Redesigning a nanobody against an EB domain-containing protein

The surface covered by this nanobody lay on an EB domain-containing protein from Macrostomum lignano. A loop of phenylalanine, glycine and proline led into a helical stretch bearing alanines and arginines, and a histidine and another arginine in loops completed the site. All the structures described here were modeled, and every statement about binding is a prediction drawn from them rather than a measurement.

The target sequence, possibly one domain of the protein: SHVPATNTNNGPCLSCSHGWGRCFGRAICCHPHGGCRVGFGPDTAACRRLPAKVLGCGRVATACLGGKGRCASRGICCTADSCETTNGCKDVKFEVKR

The starting nanobody, numbered sequentially like the target: QVQLQESGGGLVQPGGSLRLSCAASGSLTSNSVAGWYRQAPGKQREPVAISVTETDTEYAEPVKGRFTISRDNAQNKVYLQMNSLKPEDTAVYYCWLYDYDLDAVSWGQGTQVTVSS

In silico complex, binder last:
């Protein structure tokens, strides 16, 4: 039950939505090809262990929106707090460790 | 698995107040996130409020300043105090609970809130 307080560049990439996705913020759960679930409901509840304003898996993702966000899913760029569609982010992959 | 039961819904005039209660069959702990959703007829469910801890809470914009989520972990209860109610608040309100240890979500059956003059 231990999650590092800082969730640094080498920290674990939190899983959400029963393994469907990975956390890109406290309220953002994304699948590389399946889009993002955003909000403060059950689909993102697992992400609430992240500190405020931490990107989670976004720390290792390709930058988008001029560096303000990270590619969270195909065609979707997210900051720690929100997501928007983009023409970029064509080849999205998350490193998955066992 | 935790079972949830809502209560406290009903018919109320605009400007009135209601307090919803959600009783959990298992222990609420600091490893549990609780929240409320609502669903109006013909609409998708939408989030209302979330309690990450007793003091770490968040609200949907239409209800900020009017609704307050709270919880009593010792009594396994989650509450939604709804003040200054408007017709737009008419919906079935569902409580939910996420348990970090089990990675599991539980939902209540819902309680109807109707705001009409």
């Amino acid at each position: 039950s231990h999650v590092p307080a800082t969730n640094t560049n080498n920290g674990p990439c939190l899983s959400c939505s029963h393994g469907w996705g990975r956390c890109f913020g406290r309220a953002i759960c994304c699948h590389p090809h399946g889009g993002c679930r955003v909000g403060f409901g059950p689909d993102t509840a697992a992400c609430r262990r992240l500190p405020a304003k931490v990107l989670g898996c976004g720390r290792v993702a390709t930058a988008c929106l001029g560096g303000k966000g990270r590619c969270a899913s195909r065609g979707i760029c997210c900051t720690a707090d929100s997501c928007e569609t983009t023409n970029g982010c064509k080849d999205v992959k998350f490193e998955v460790k066992r | 698995q935790v079972q949830l039961q809502e209560s406290g819904g009903g018919l109320v005039q605009p400007g009135g107040s209601l307090r919803l209660s959600c009783a959990a069959s298992g222990s609420l702990t600091s490893n549990s996130v609780a929240g409320w959703y609502r669903q109006a007829p013909g609409k998708q469910r939408e989030p209302v409020a979330i309690s990450v801890t007793e003091t770490d809470t968040e609200y949907a914009e239409p209800v900020k300043g009017r609704f307050t989520i709270s919880r009593d972990n010792a009594q396994n209860k989650v509450y939604l105090q709804m003040n200054s109610l408007k017709p737009e608040d008419t919906a079935v309100y569902y409580c939910w609970l996420y348990d970090y240890d089990l990675d599991a979500v539980s939902w209540g059956q819902g309680t109807q809130v109707t705001v009409s003059s």

At the outset, binder Pro47, Ile50 and Glu58 lay against target Phe40, while binder Tyr37, Trp96, Val105 and Trp107 gathered around target Pro42. Binder Val33, Val52, Tyr98 and Tyr100 covered the helix. From CDR2, Asp56 and Glu58 formed salt bridges with target Arg26 and Arg48, respectively. Each step made replacements in the best nanobody so far, the working design, and was judged against it.

The first step changed Tyr100 to Trp and Ala104 to Leu, and was predicted to be tolerated, without gain. In CDR3, Tyr100 had rested on target Ala46 and Arg49; the tryptophan lay against Arg48 and Arg49 and hydrogen-bonded to the Ala46 backbone. Position 104 only grazed target His18 either way. Neither replacement was kept.

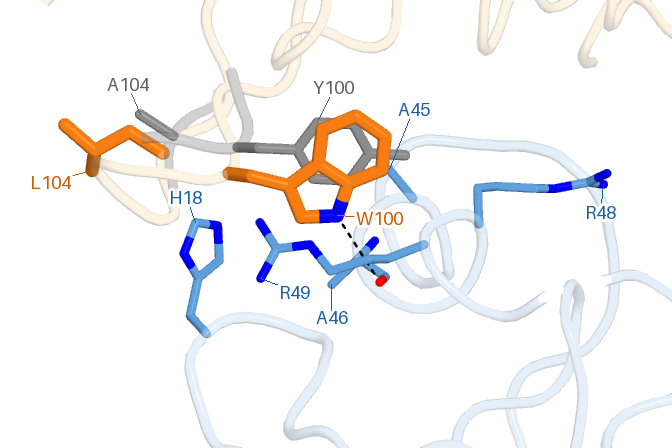
Tyr100 to Trp and Ala104 to Leu, with old side chains gray, new ones orange, and target His18, Ala46, Arg48 and Arg49 blue. These views use one predicted model apiece and draw its polar contacts as dashes; some don't hold up in repeat predictions, and the text doesn't count them.

Asn31 to Tyr with Tyr98 to Leu was predicted to diminish binding sharply. Tyr98 in CDR3 had covered target Ala45 and Ala46, whereas Asn31 in CDR1 scarcely reached target Arg49. The variant could not be placed reliably. Losing a broad ring over the small alanines may have hurt, though the added bulk at 31 could also have been responsible.

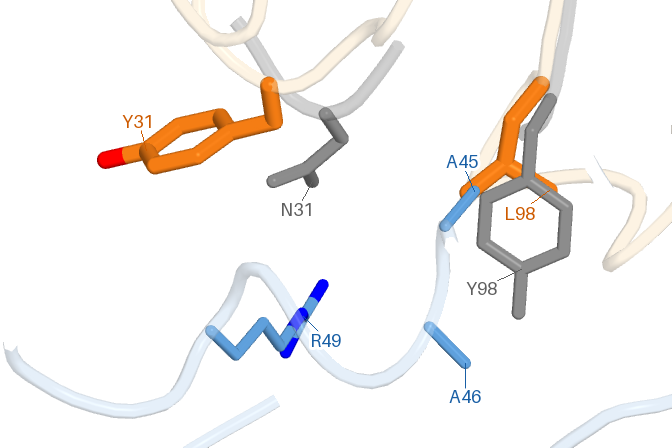
Tyr98 to Leu and Asn31 to Tyr, laid onto the earlier pose beside target Ala45, Ala46 and Arg49.

Glu58 to Trp was predicted to be severely damaging. The glutamate had touched target Phe40 and paired with Arg48, and with tryptophan there no dependable complex emerged. A likely reading is that the arginine was left without an acidic partner.

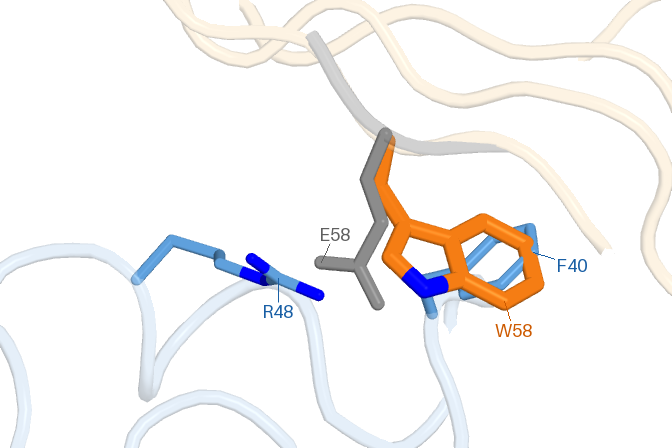
Glu58 to Trp, overlaid on the earlier pose with target Phe40 and Arg48.

After Val52 to Ile, the nanobody was predicted to bind more weakly. This CDR2 valine had sat against target Arg48. Isoleucine adds only a methylene group, and since the variant's placement was uncertain, the contacts did not explain the loss.

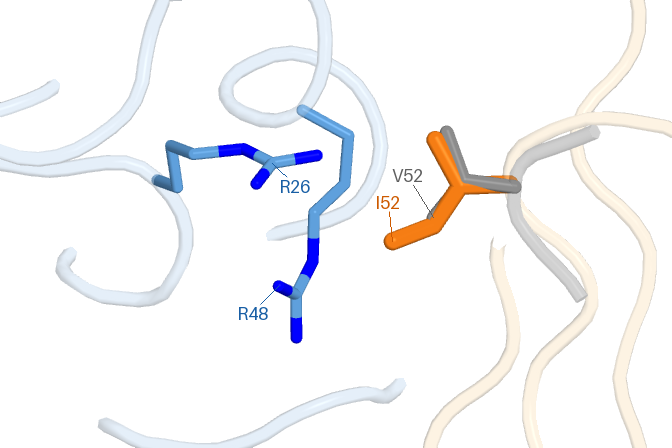
Val52 to Ile near target Arg26 and Arg48.

Tyr59 to Met together with Tyr100 to Leu was predicted to diminish binding. Position 59 in CDR2 remained at the fringe of target Phe40, and Leu100 still met target Ala46 and Arg49. Elsewhere, binder Ala60 and Asp103 gained packing against target Phe40 and His18, respectively, but binder Tyr98 lost target Ala46. Leucine may have fitted the helix less well than a flat ring, although its effect was not isolated.

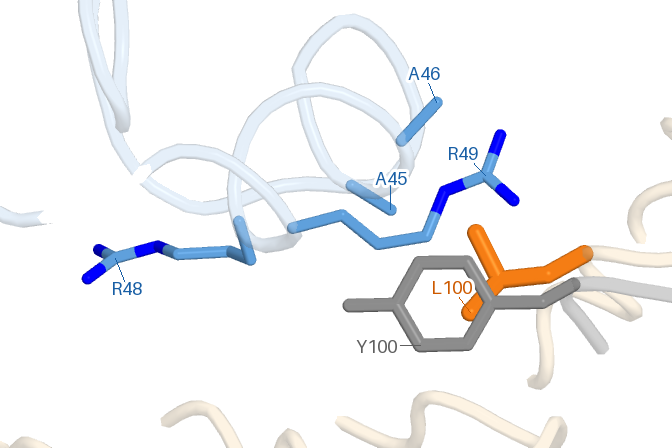
Tyr100 to Leu beside target Ala45, Ala46, Arg48 and Arg49.

The variant combining Tyr100 to Gln and Asp103 to Asn was predicted to bind far more weakly. It lacked both the ring that had covered target Ala46 and Arg49 and the charge of Asp103, a CDR3 residue whose backbone had hydrogen-bonded to target His18. With no trustworthy pose, the blame could not be divided.

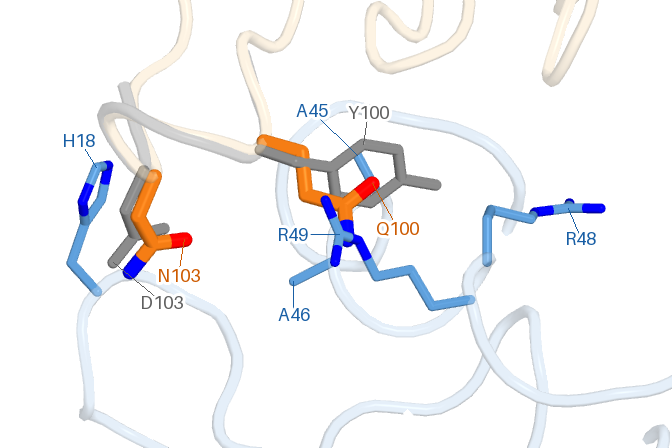
Tyr100 to Gln and Asp103 to Asn, laid onto the earlier pose near target His18, Ala46 and Arg49.

Tyr100 to Phe was predicted to leave binding about the same. Phenylalanine kept the contacts with target Ala46 and Arg49 and also reached Arg48, so the hydroxyl appeared dispensable. The working design retained its tyrosine.

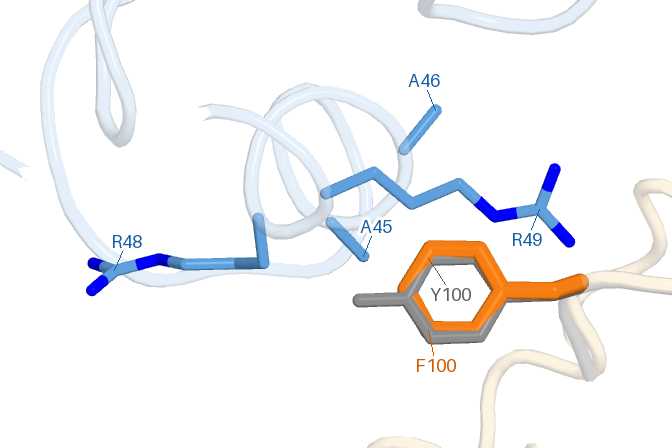
Tyr100 to Phe with target Ala45, Ala46, Arg48 and Arg49.

Ile50 to Phe, paired with Asp101 to Glu, was predicted to be very damaging. Ile50 in CDR2 had leaned on target Phe40, while Asp101 in CDR3 hardly met target Arg49. No convincing arrangement was found for the variant. Crowding by the larger ring at 50 is plausible, but that replacement was not tested alone.

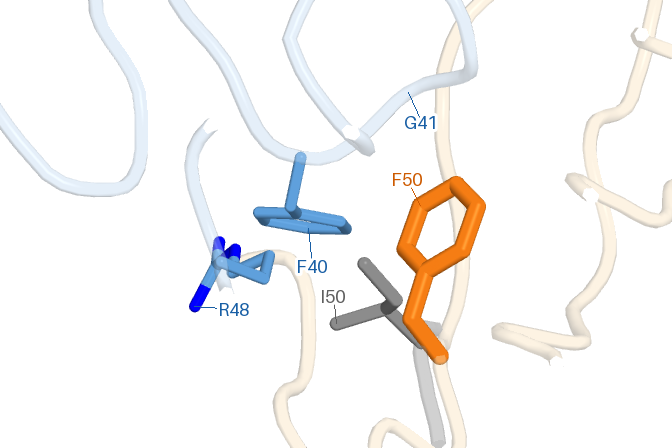
Ile50 to Phe, superimposed on the earlier pose with target Phe40, Gly41 and Arg48.

Ala104 to Ser was predicted to be neutral and was not kept. Like alanine and leucine before it, serine merely brushed target His18, suggesting that this CDR3 side chain contributed little to the interface.

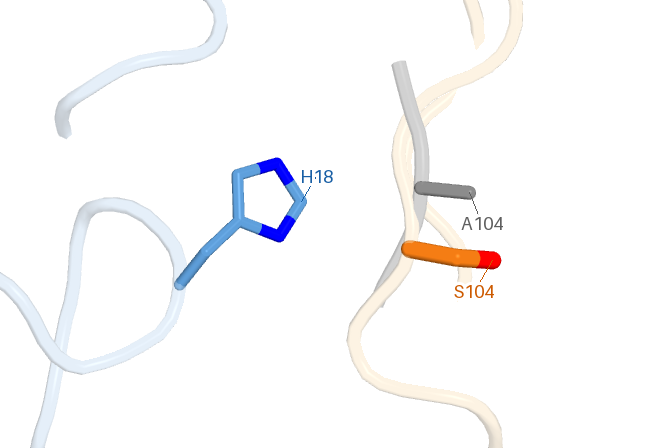
Ala104 to Ser beside target His18.

On its own, Tyr100 to Gln was predicted to diminish binding greatly. Where tyrosine had covered target Ala46 and Arg49, glutamine gave no reliable pose, even with Asp103 intact. Since phenylalanine and tryptophan had been tolerated, the site seemed to prefer an aromatic face, which can lie along arginine side chains and cover an alanine methyl better than a flexible amide can.

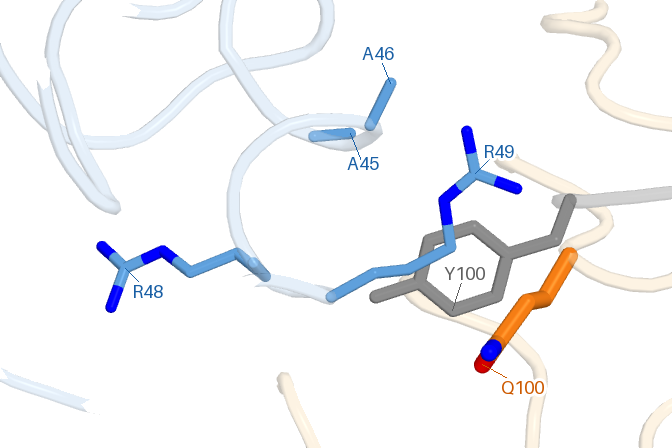
Tyr100 to Gln near target Ala45, Ala46, Arg48 and Arg49.

Ile50 to Glu was predicted to boost binding, and the variant became the working design. Isoleucine had offered only packing against target Phe40. Glutamate preserved that contact while hydrogen-bonding to the target Gly41 backbone and forming a salt bridge with Arg48. Binder Glu58 gave up its own bridge to that arginine, and binder Tyr37 lost contact with Gly41. The gain probably came from placing a carboxylate where it could satisfy both the loop backbone and the positive charge.

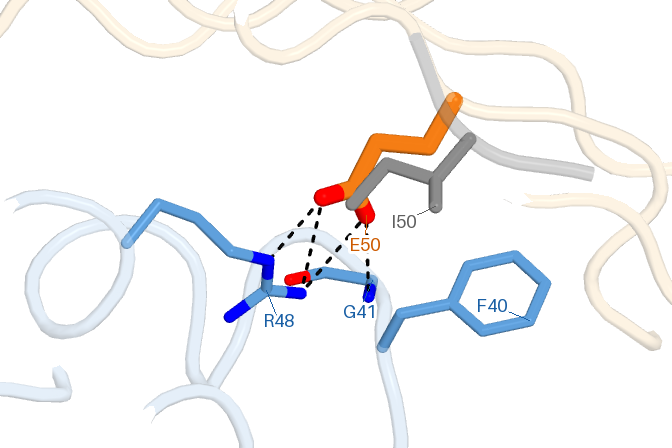
Ile50 to Glu with target Phe40, Gly41 and Arg48.

Val33 to Ile and Val105 to Pro were together predicted to be damaging. In CDR1, Val33 by then touched target Arg48, and isoleucine added Ala45; in CDR3, proline met target Pro42 as valine had. Binder Tyr37 regained target Gly41, and binder Tyr100 hydrogen-bonded to the target Arg49 backbone. These added contacts did not account for the decline, and the pair was dropped.

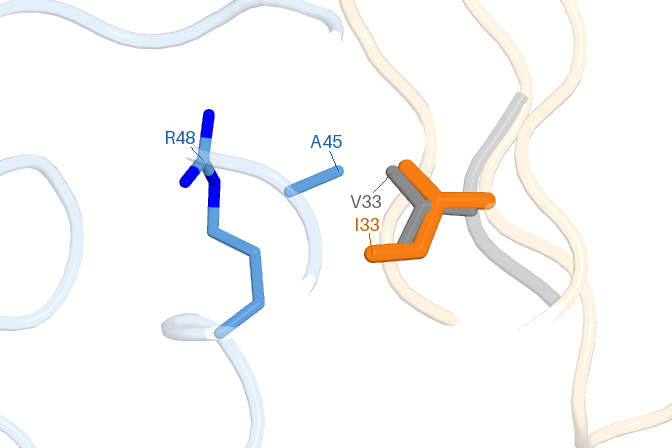
Val33 to Ile beside target Ala45 and Arg48.

Asp103 to Lys was predicted to be tolerated, with no advantage. The backbone hydrogen bond to target His18 gave way to a glancing contact, so neither that bond nor the negative charge seemed essential. Aspartate stayed in the working design.

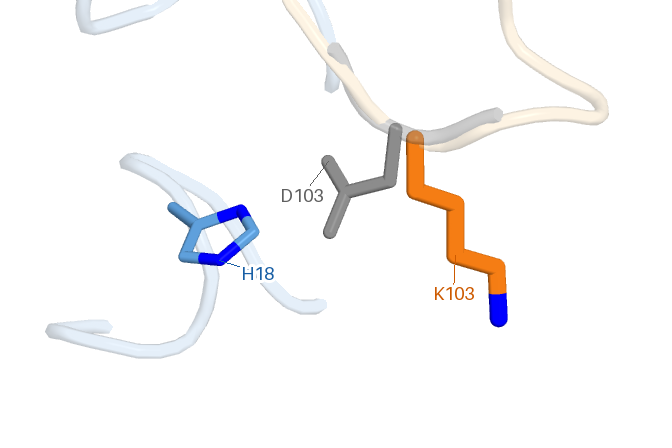
Asp103 to Lys near target His18.

With Val52 to Tyr and Glu58 to Trp, the nanobody was predicted to bind more tightly, and both were carried forward. Tyr52 extended the valine's contact with target Arg48 to Arg49, while Trp58 took over the glutamate's packing on target Phe40. Neither could be credited alone. Still, the tryptophan that had been so costly earlier was now accommodated, probably because binder Glu50 had become the partner of Arg48 and freed position 58 for an aromatic contact.

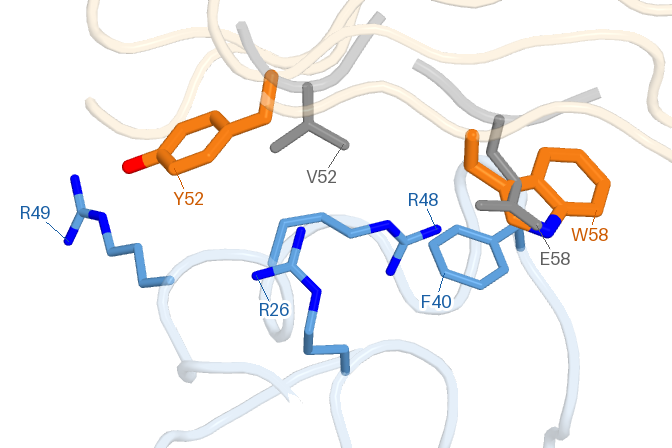
Val52 to Tyr and Glu58 to Trp among target Arg26, Phe40, Arg48 and Arg49.

Trp96 to Phe with Tyr98 to Leu was predicted to be highly damaging. In CDR3, Trp96 had spanned target Gly41, Pro42 and Ala45, and Tyr98 had continued across Ala45 and Ala46. The variant found no dependable placement. The smaller side chains may have left this low-lying patch poorly covered. Both variants containing Leu98 had fared badly, which cast suspicion on it without isolating its effect.

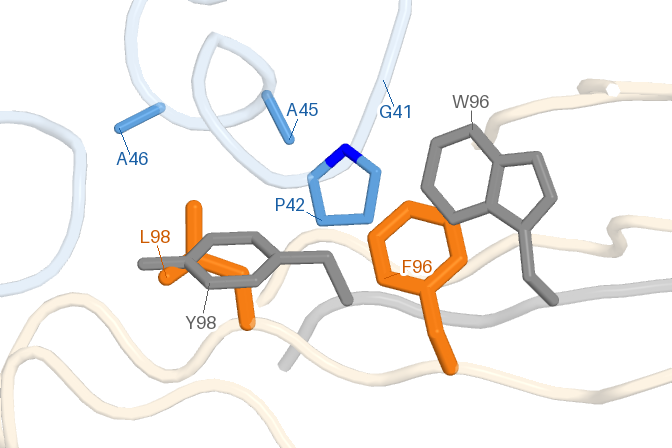
Trp96 to Phe and Tyr98 to Leu beside target Gly41, Pro42, Ala45 and Ala46.

Changing Glu50 to Ile and Trp58 to Glu was predicted to diminish binding severely. This removed the glutamate that had held target Gly41 and Arg48, along with the indole against Phe40, and the complex could no longer be modeled with confidence. The variant was simply the starting nanobody with Tyr52, so that tyrosine apparently could not sustain the improvement without the new residues at 50 and 58.

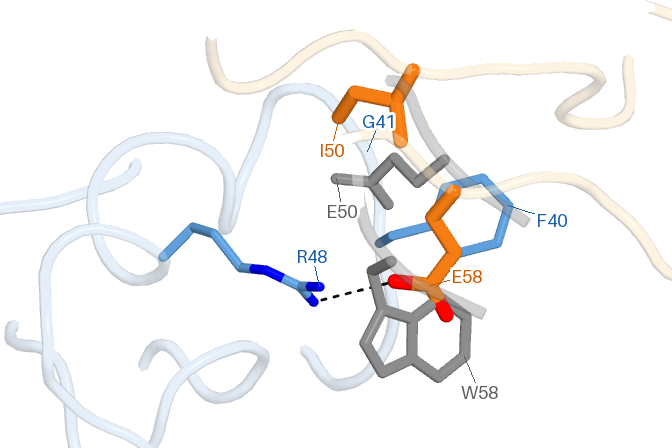
Glu50 to Ile and Trp58 to Glu with target Phe40, Gly41 and Arg48.

Tyr52 to Val together with Tyr100 to Phe was predicted to be advantageous, and both were kept. The restored valine touched target Arg48 but no longer Arg49. Phe100 gave up the tyrosine's hydrogen bonds to the backbone of target Ala45 and Ala46, kept its packing against Ala46 and Arg49, and added Arg48. Binder Val33 lost contact with target Ala45. Phenylalanine had been neutral earlier, so the gain may have come from less bulk at 52 or from a better fit of the ring in its new surroundings; the step did not separate the two.

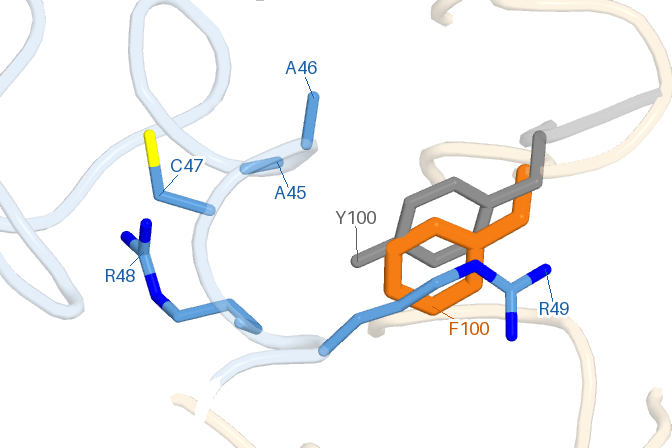
Tyr100 to Phe beside target Ala45, Ala46, Cys47, Arg48 and Arg49.

That variant was the best overall. It differed from the start by Ile50 to Glu, Glu58 to Trp and Tyr100 to Phe, and was predicted to bind far more tightly, through a confidently modeled interface.

The final nanobody: QVQLQESGGGLVQPGGSLRLSCAASGSLTSNSVAGWYRQAPGKQREPVAESVTETDTWYAEPVKGRFTISRDNAQNKVYLQMNSLKPEDTAVYYCWLYDFDLDAVSWGQGTQVTVSS

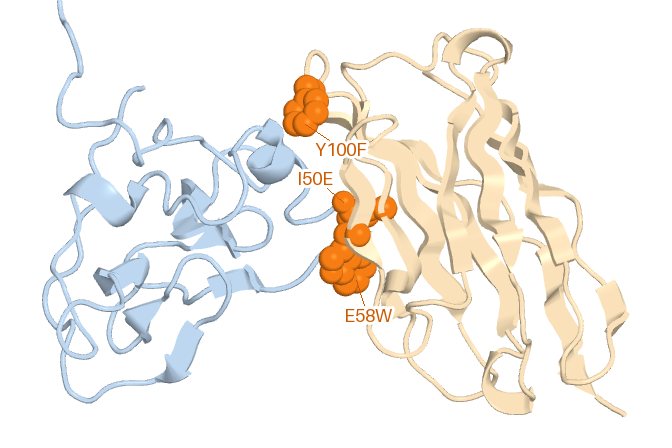
The whole final complex, with the target pale blue, the binder pale orange, and the side chains that differ from the start as orange spheres.

Against this target, the predictions favored a glutamate at binder position 50, reaching both the target Gly41 backbone and Arg48. Tryptophan at 58 suited target Phe40 only with that glutamate in place. Position 100 called for an aromatic ring over the target's helix, and the best design kept a compact valine at 52. Large rings at 96 and 98 appeared worth preserving over the target's glycine, proline and alanines, though they were changed only in paired replacements. Binder Tyr37 and Trp107 on target Pro42, and binder Asp56 on target Arg26, remained in the interface but were never varied.

The predictions argued against leaving target Arg48 without an acidic partner, shrinking the aromatic pair at 96 and 98, or putting a nonaromatic side chain at 100. Isoleucine at 52 was also disfavored, as was isoleucine at 33 combined with proline at 105, and replacements at 103 and 104, near target His18, offered no predicted gain.